The starting design is a 120-residue nanobody (VHH) directed at a DUF6894 domain-containing protein from Bosea sp. Leaf344. The target sequence may represent just one domain of that protein.

Target: MTRYYFDTGDQAAAPDEDGLDLEDSEAALRAALAALPDMLRDRDVASVREELAITVRDEAGPLFLTTVKLLARDR

Starting design: EVQLVESGGGLVQPGGSLRLSCTTSTSILFLFPMGWYRQAPGKQRELVASIRFGGGATYADSMKGRFTISRDNARNTVFLEMNNLTTEDTAVYYCNAKLEGSDSPDYDYWGQGTQVTVSS

Structure prediction before any mutation:
Amino acid sequence: MTRYYFDTGDQAAAPDEDGLDLEDSEAALRAALAALPDMLRDRDVASVREELAITVRDEAGPLFLTTVKLLARDR
Amino acid sequence: EVQLVESGGGLVQPGGSLRLSCTTSTSILFLFPMGWYRQAPGKQRELVASIRFGGGATYADSMKGRFTISRDNARNTVFLEMNNLTTEDTAVYYCNAKLEGSDSPDYDYWGQGTQVTVSS
Repeated sequence: MTRYYFDTGDQAAAPDEDGLDLEDSEAALRAALAALPDMLRDRDVASVREELAITVRDEAGPLFLTTVKLLARDR
Repeated sequence: EVQLVESGGGLVQPGGSLRLSCTTSTSILFLFPMGWYRQAPGKQRELVASIRFGGGATYADSMKGRFTISRDNARNTVFLEMNNLTTEDTAVYYCNAKLEGSDSPDYDYWGQGTQVTVSS
């Protein structure tokens, strides 16, 4: 078990100081990837050029940057 | 330390209502499906309701129409409104969060529970 931290968004908000104990970094990556689609579904459809991100860290620093981006054709 | 904290339980008469609340200090858990389970003495723990971050809710068939699950994303809080309660609703109610991943072990997180007692 290793402690992993999940920083959400593109803001200067306080980073994740609690974290979760997970088996390995693959488990941490999968958790981040599972969360992104629901975060996108919570957004207004009119915000069609949004990019959402979760940075996964351990005690040594950043491991993964995961993102999801919705692009739509201009009208 | 992961914590889910329930509140709002108590003693209520038949026909009454209660609102349960659940909070988490661990922000990533709030992004996953959260829900309520209950366990009466001598019975298995059973799902009451579950809600996704985007607001999609699922109810056990026997609870539909009387119980409402909702969430306040700004306060990292999930609610269960219970109406028209009967003695059969007496149980300990647990808040739960399930960490999802396609090939990861299923990580379940539970609160300590809050007692709901329906008695005249």

Residues are numbered sequentially along each chain, not by an antibody scheme. All structures and changes in binding described here are computed, and none has been checked by measurement.

The nanobody sits across a target helix and the strands beside it. In CDR1, binder T26, I28 and L29 gather around target L20, and I28 also reaches target F6. Binder L31 rests on target A35 and M39, while binder F32 covers target A31, A34 and A35, whose small side chains leave room for a ring on the helix. In CDR2, binder R52 forms a salt bridge with target D38, and binder F53 lies along target D38, M39 and D42. In CDR3, binder L99 meets target A31 and binder Y109 meets target L20. Binder Y107 leans on target L22 and hydrogen bonds to the backbone of target E23.

Each candidate is made from the template, the best design so far, and compared with it. All edits are to the binder.

## Candidate 1: S102P

With S102P, predicted affinity is compromised. Binder S102, in CDR3, has no stable contact with the target, yet the proline variant cannot be placed with confidence. Proline restricts the backbone and removes an amide hydrogen, so it may disturb the loop that presents L99 and Y107. The template keeps serine.

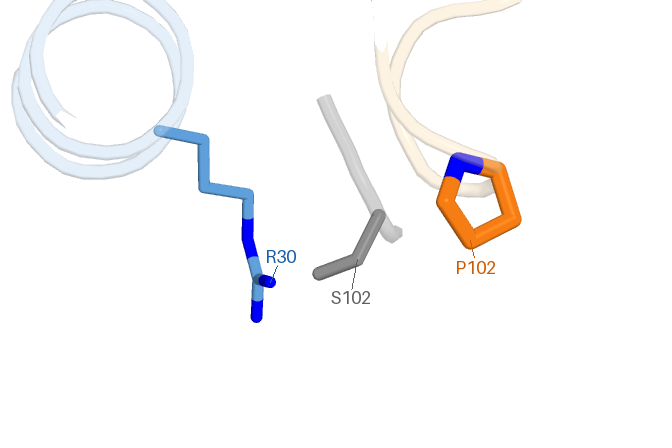
S102P near target R30, with the old side chain in gray, the new one in orange and target residues in blue. Only one of the repeated predictions is pictured each time, with dashes for its possible hydrogen bonds; the description keeps to bonds found in a majority of the models.

## Candidate 2: D103Q

The binder with D103Q is predicted to roughly match the template. Binder D103, also in CDR3, makes no lasting contact, and the longer, uncharged glutamine only grazes target R30. The position seems too peripheral for this exchange of polar side chains to matter. The edit is not kept.

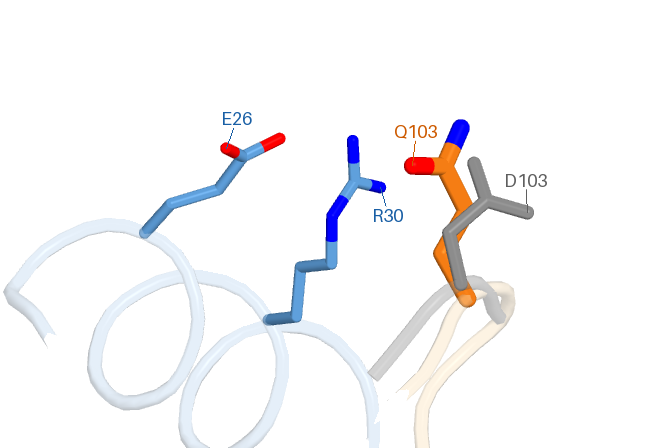
D103Q with target E26 and R30.

## Candidate 3: P105S

P105S stands about level with the template in predicted binding. Neither proline nor serine at this CDR3 position engages the target consistently. A hydrogen bond appears elsewhere, between binder N73 and target D42, but brings no clear benefit. The loop apparently tolerates losing this proline, and the template stays as it is.

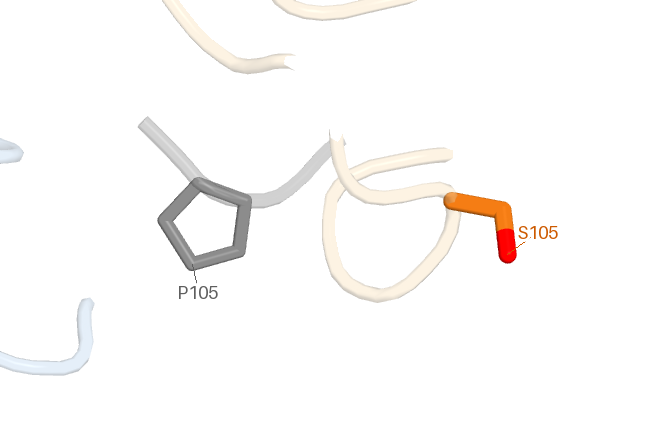
P105S, with the old binder laid onto the new pose and no target residue near enough to draw.

## Candidate 4: Y107W

In the presence of Y107W, modelled binding appears diminished. Binder Y107 in CDR3 does two jobs, giving target L22 a nonpolar partner and hydrogen bonding to the backbone of target E23. With tryptophan, no reliable binding arrangement emerges. Its larger ring system lacks the hydroxyl and holds its polar group elsewhere, so it may be unable to do both jobs. Tyrosine stays.

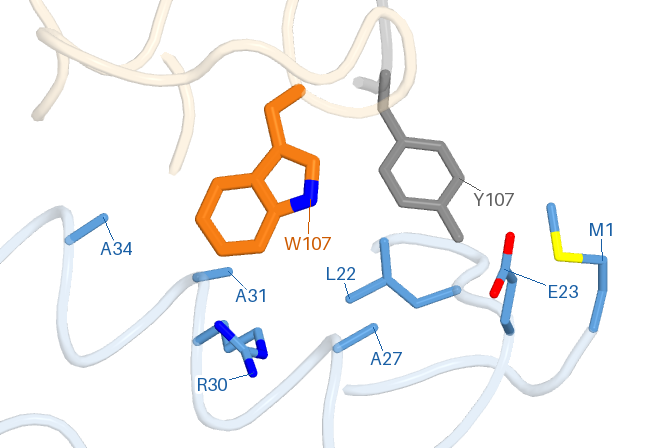
Y107W among target residues including L22, E23, A27 and A31.

## Candidate 5: L29D and F32E

The predicted affinity of the L29D and F32E variant decreases. In the template's CDR1, L29 touches target L20 and F32 covers the alanines of the target helix. The variant's position on the target is uncertain. Both edits put a carboxylate against nonpolar surface, where shedding water is costly, and this plausibly explains the loss, though their shares cannot be separated. Neither is kept.

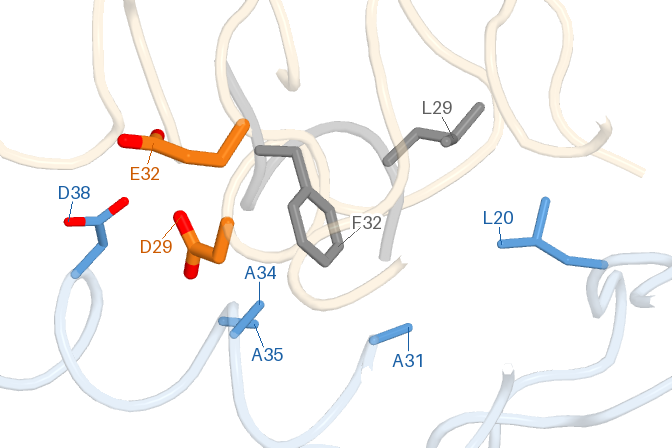
L29D and F32E laid onto the earlier design's pose, with target L20, A31, A34, A35 and D38.

## Candidate 6: G101N and Y109N

Carrying G101N and Y109N, the binder is expected to hold the target more loosely. Both positions are in CDR3, where G101 just brushes target R30 and A34 and Y109 lies against target L20. The variant has no well-defined placement. Asparagine is a small, polar substitute for a ring that covers a leucine, and replacing glycine may also strain the loop. Either could be responsible, and both edits are dropped.

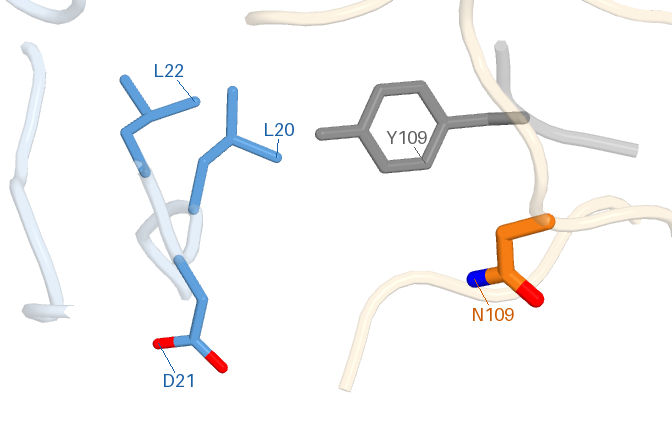
Y109N laid onto the earlier design's pose, beside target L20, D21 and L22.

## Candidate 7: L99F and D103Y

For L99F with D103Y, computed affinity is compromised. Binder L99 fits against target A31, while D103 stays off the interface. With both CDR3 positions aromatic, the complex cannot be modelled convincingly. Phenylalanine may crowd the space against the helix, but the tyrosine could equally be at fault. The template is unchanged.

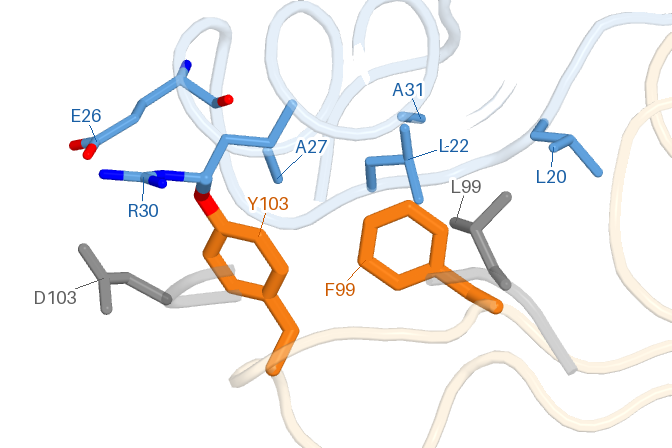
L99F and D103Y with target residues including L22, A27, R30 and A31.

## Candidate 8: L31S and S102W

The binder with L31S and S102W is predicted to underperform the template. Binder L31 in CDR1 supplies nonpolar contact to target A35 and M39, whereas S102 has no regular partner. The variant finds no dependable fit. Serine would give up most of leucine's contact surface, and tryptophan adds bulk to CDR3, so the loss cannot be assigned to one edit. Both are discarded.

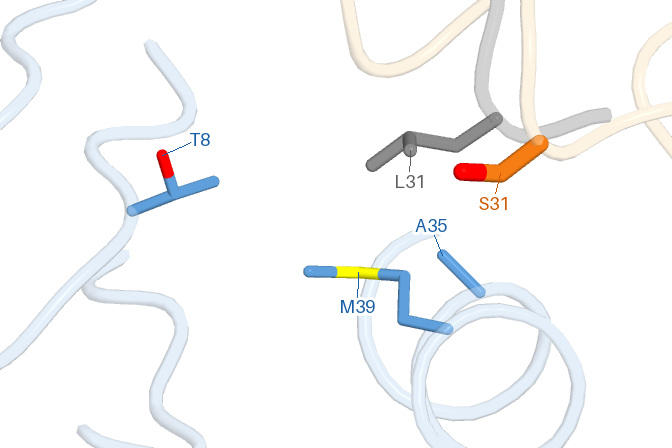
L31S with target T8, A35 and M39.

## Candidate 9: D103M and S104W

The pair D103M and S104W falls behind the template in predicted binding. Neither original CDR3 residue is in sustained contact with the target, and the variant's binding mode is unresolved, so contacts do not explain the result. Large hydrophobic side chains may simply suit this stretch of loop less well than small polar ones. The pair is not carried forward.

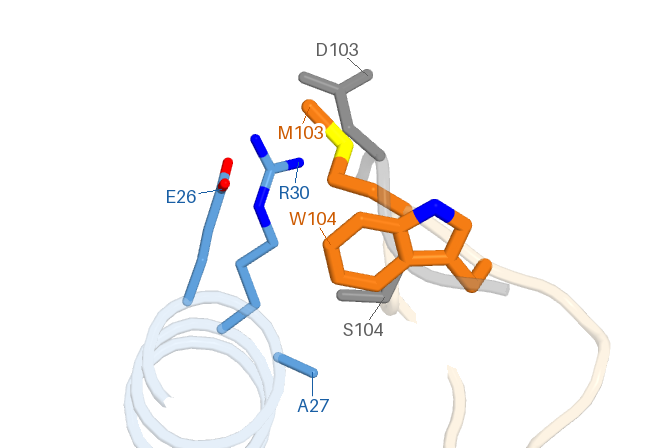
D103M and S104W near target E26, A27 and R30.

## Candidate 10: F32D and D103Y

With F32D and D103Y present, computed binding appears weaker. Aspartate replaces the CDR1 ring that covers target A31, A34 and A35, and tyrosine replaces a CDR3 residue with no settled contact. No trustworthy pose results. A charge on the alanine patch is a likely cost, as in candidate 5, but D103Y also occurs in the weaker candidate 7 and may contribute. Neither edit is kept.

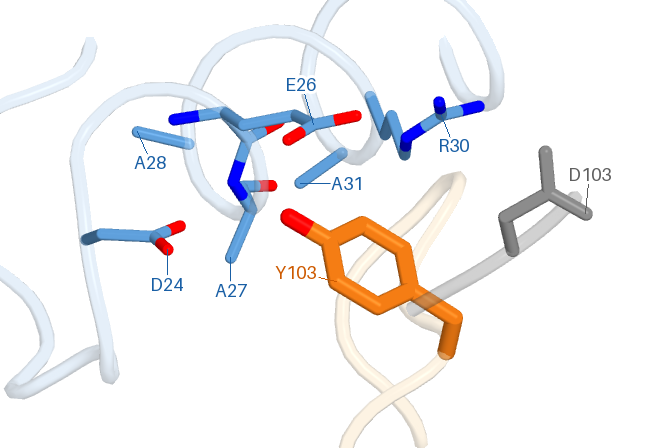
D103Y laid onto the earlier design's pose, with target residues including E26, A27 and R30.

## Candidate 11: I28W and Y107F

Predicted affinity decreases for the I28W and Y107F variant. Binder I28 in CDR1 nestles against target F6 and L20, and Y107 in CDR3 engages target L22 and E23. The variant cannot be positioned reliably. Tryptophan may be too large for the space beside F6, while phenylalanine lacks the hydroxyl that probably bonds to the E23 backbone. These effects are not isolated, and the template stands.

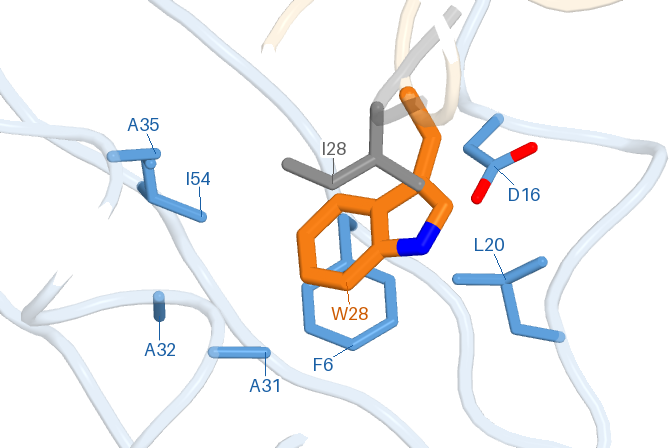
I28W laid onto the earlier design's pose, among target residues including F6, D16, L20 and I54.

## Candidate 12: I28L

With I28L, the binder is expected to hold the target more tightly. Isoleucine touches target F6 and L20, whereas leucine, the same size but branched farther from the backbone, touches target F6, D16 and G19.

The rest of CDR1 adjusts too. Binder S27 gains side-chain and backbone hydrogen bonds to target D18, and binder F30 reaches target F6. Binder L31 leaves target M39, and binder F32 leaves target A31 and A35. The benefit probably comes from this reseating of the loop, since the edit adds no bulk. I28L joins the template.

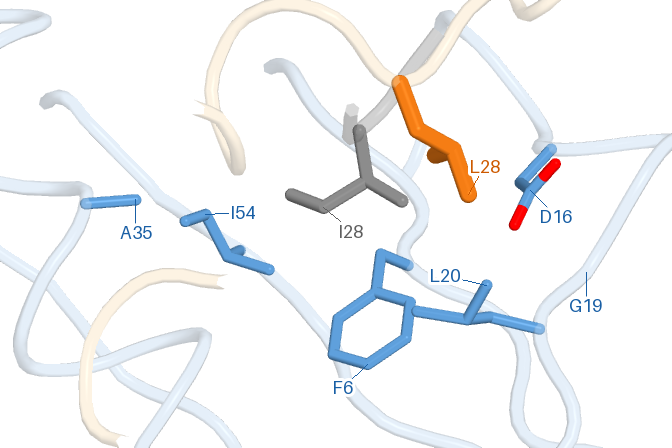
I28L with target residues including F6, D16, G19 and L20.

## Candidate 13: F32N

Under F32N, modelled affinity is compromised. In the current template binder F32 rests on target L20, but asparagine holds no consistent contact and the binder shifts. Binder S27 loses its hydrogen bonds to target D18 and bonds to the backbone of target F6 instead. Binder L28 gives up target D16 and gains target A31, while binder L29 meets target L20.

This single edit suggests that the ring helps hold CDR1 in register, and that the replacement contacts do not compensate. Phenylalanine stays.

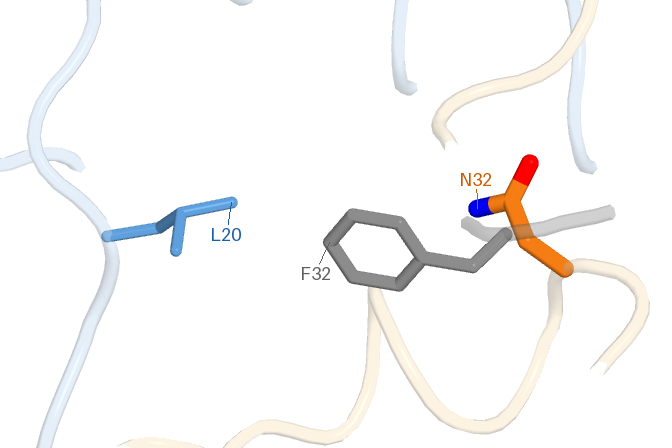
F32N beside target L20.

## Candidate 14: E100Y and D106R

The binder with E100Y and D106R is predicted to outbind the template. Binder E100 in CDR3 touches target A34 but puts its negative charge close to target D38. Tyrosine removes that repulsion, spreads across target A34, A35 and D38, and hydrogen bonds to D38. Farther along the loop, D106 has no stable partner, while arginine forms a salt bridge with target E23.

Elsewhere, binder E1 loses both a salt bridge to target R3 and an unfavorable approach to target D21. Both edits suit the acidic target residues nearby, though neither can be credited alone. Both enter the template.

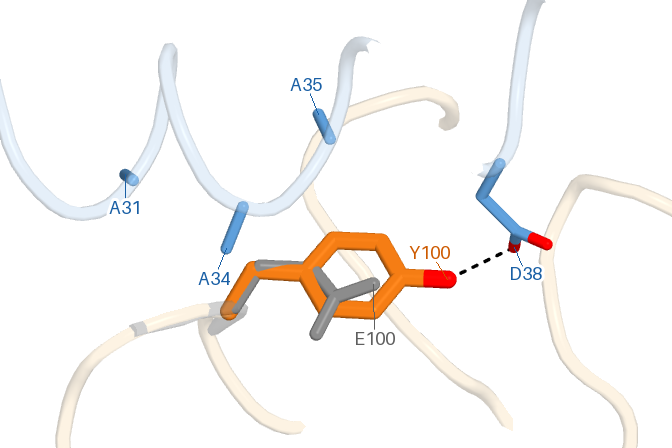
E100Y with target A31, A34, A35 and D38.

## Candidate 15: L31A and F32I

Taken together, L31A and F32I underperform the template in predicted binding. By now binder L31 sits against target F6 and A31, and binder F32 against target L20. Each of the smaller replacements only skims L20. Binder Y100 picks up contact with target A31, evidently without making up the difference. Nonpolar character alone seems insufficient in this part of CDR1, where reach probably matters too. The edits are dropped.

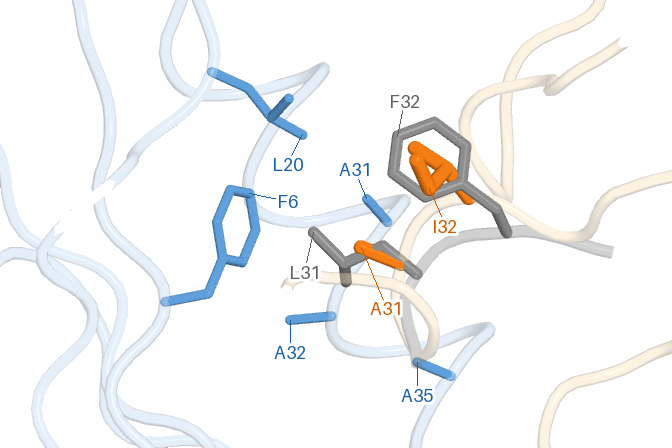
L31A and F32I with target F6, L20, A31, A32 and A35.

## Candidate 16: P33L

In the presence of P33L, modelled binding appears enhanced. Neither proline nor leucine at this CDR1 position keeps contact with the target, and the one change elsewhere is that binder F30 leaves target F6. The contacts do not explain the gain, although removing proline may let the loop settle more comfortably. P33L is kept.

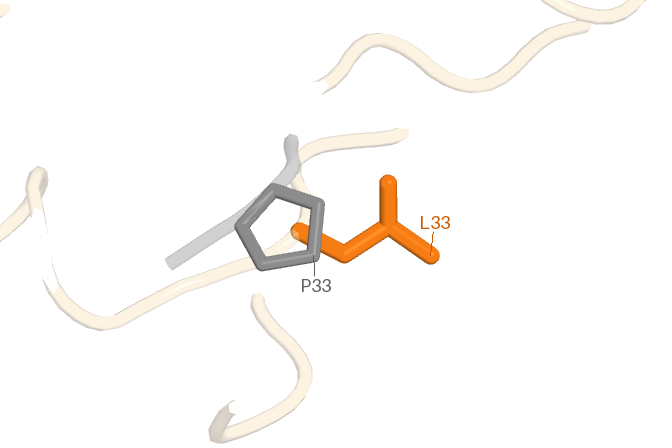
P33L, with no target residue close enough to draw.

## The final design

The best design is candidate 16, carrying I28L, P33L, E100Y and D106R. It is predicted to bind far better than the starting design, and its modelled interface is of moderate confidence.

Final design: EVQLVESGGGLVQPGGSLRLSCTTSTSLLFLFLMGWYRQAPGKQRELVASIRFGGGATYADSMKGRFTISRDNARNTVFLEMNNLTTEDTAVYYCNAKLYGSDSPRYDYWGQGTQVTVSS

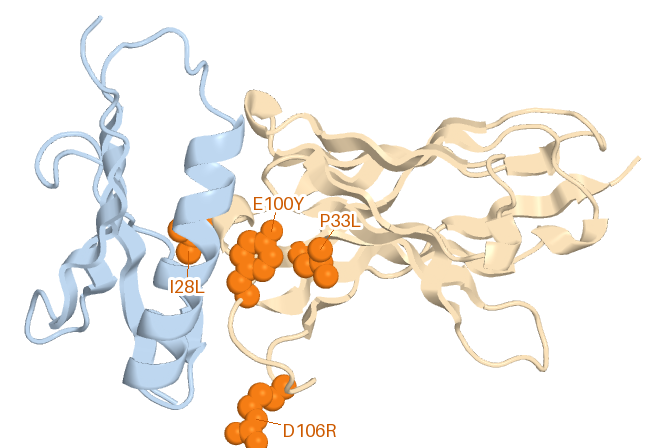
The whole final complex, with the target in pale blue, the binder in pale orange and side chains that differ from the start as orange spheres.

## What the target wants

The predictions favor substantial nonpolar side chains in CDR1. Binder L28 fits by target F6, D16, G19 and L20, binder F30 by target T8, M39 and I54, binder L31 by target F6 and A31, and binder F32 by target L20. Leucine is preferred to isoleucine at binder position 28 and to proline at 33. In CDR3, binder L99 covers target L22 and A31.

Around this core, the models favor partners for the target's acidic residues. Binder R52 and R106 form salt bridges with target D38 and E23, binder S27 hydrogen bonds through its backbone to target D18, and binder F53 lies along target D38, M39 and D42. Tyrosine suits binder positions 100 and 107, where it combines contact with the helix and a hydrogen bond, to target D38 and the E23 backbone respectively.

The predictions disfavor tryptophan at binder position 107, proline at 102 and asparagine at 32. Paired edits also argue, less directly, against shrinking or charging the nonpolar CDR1 residues, adding bulky hydrophobic groups at binder positions 102 to 104, and leaving a negative charge beside target D38.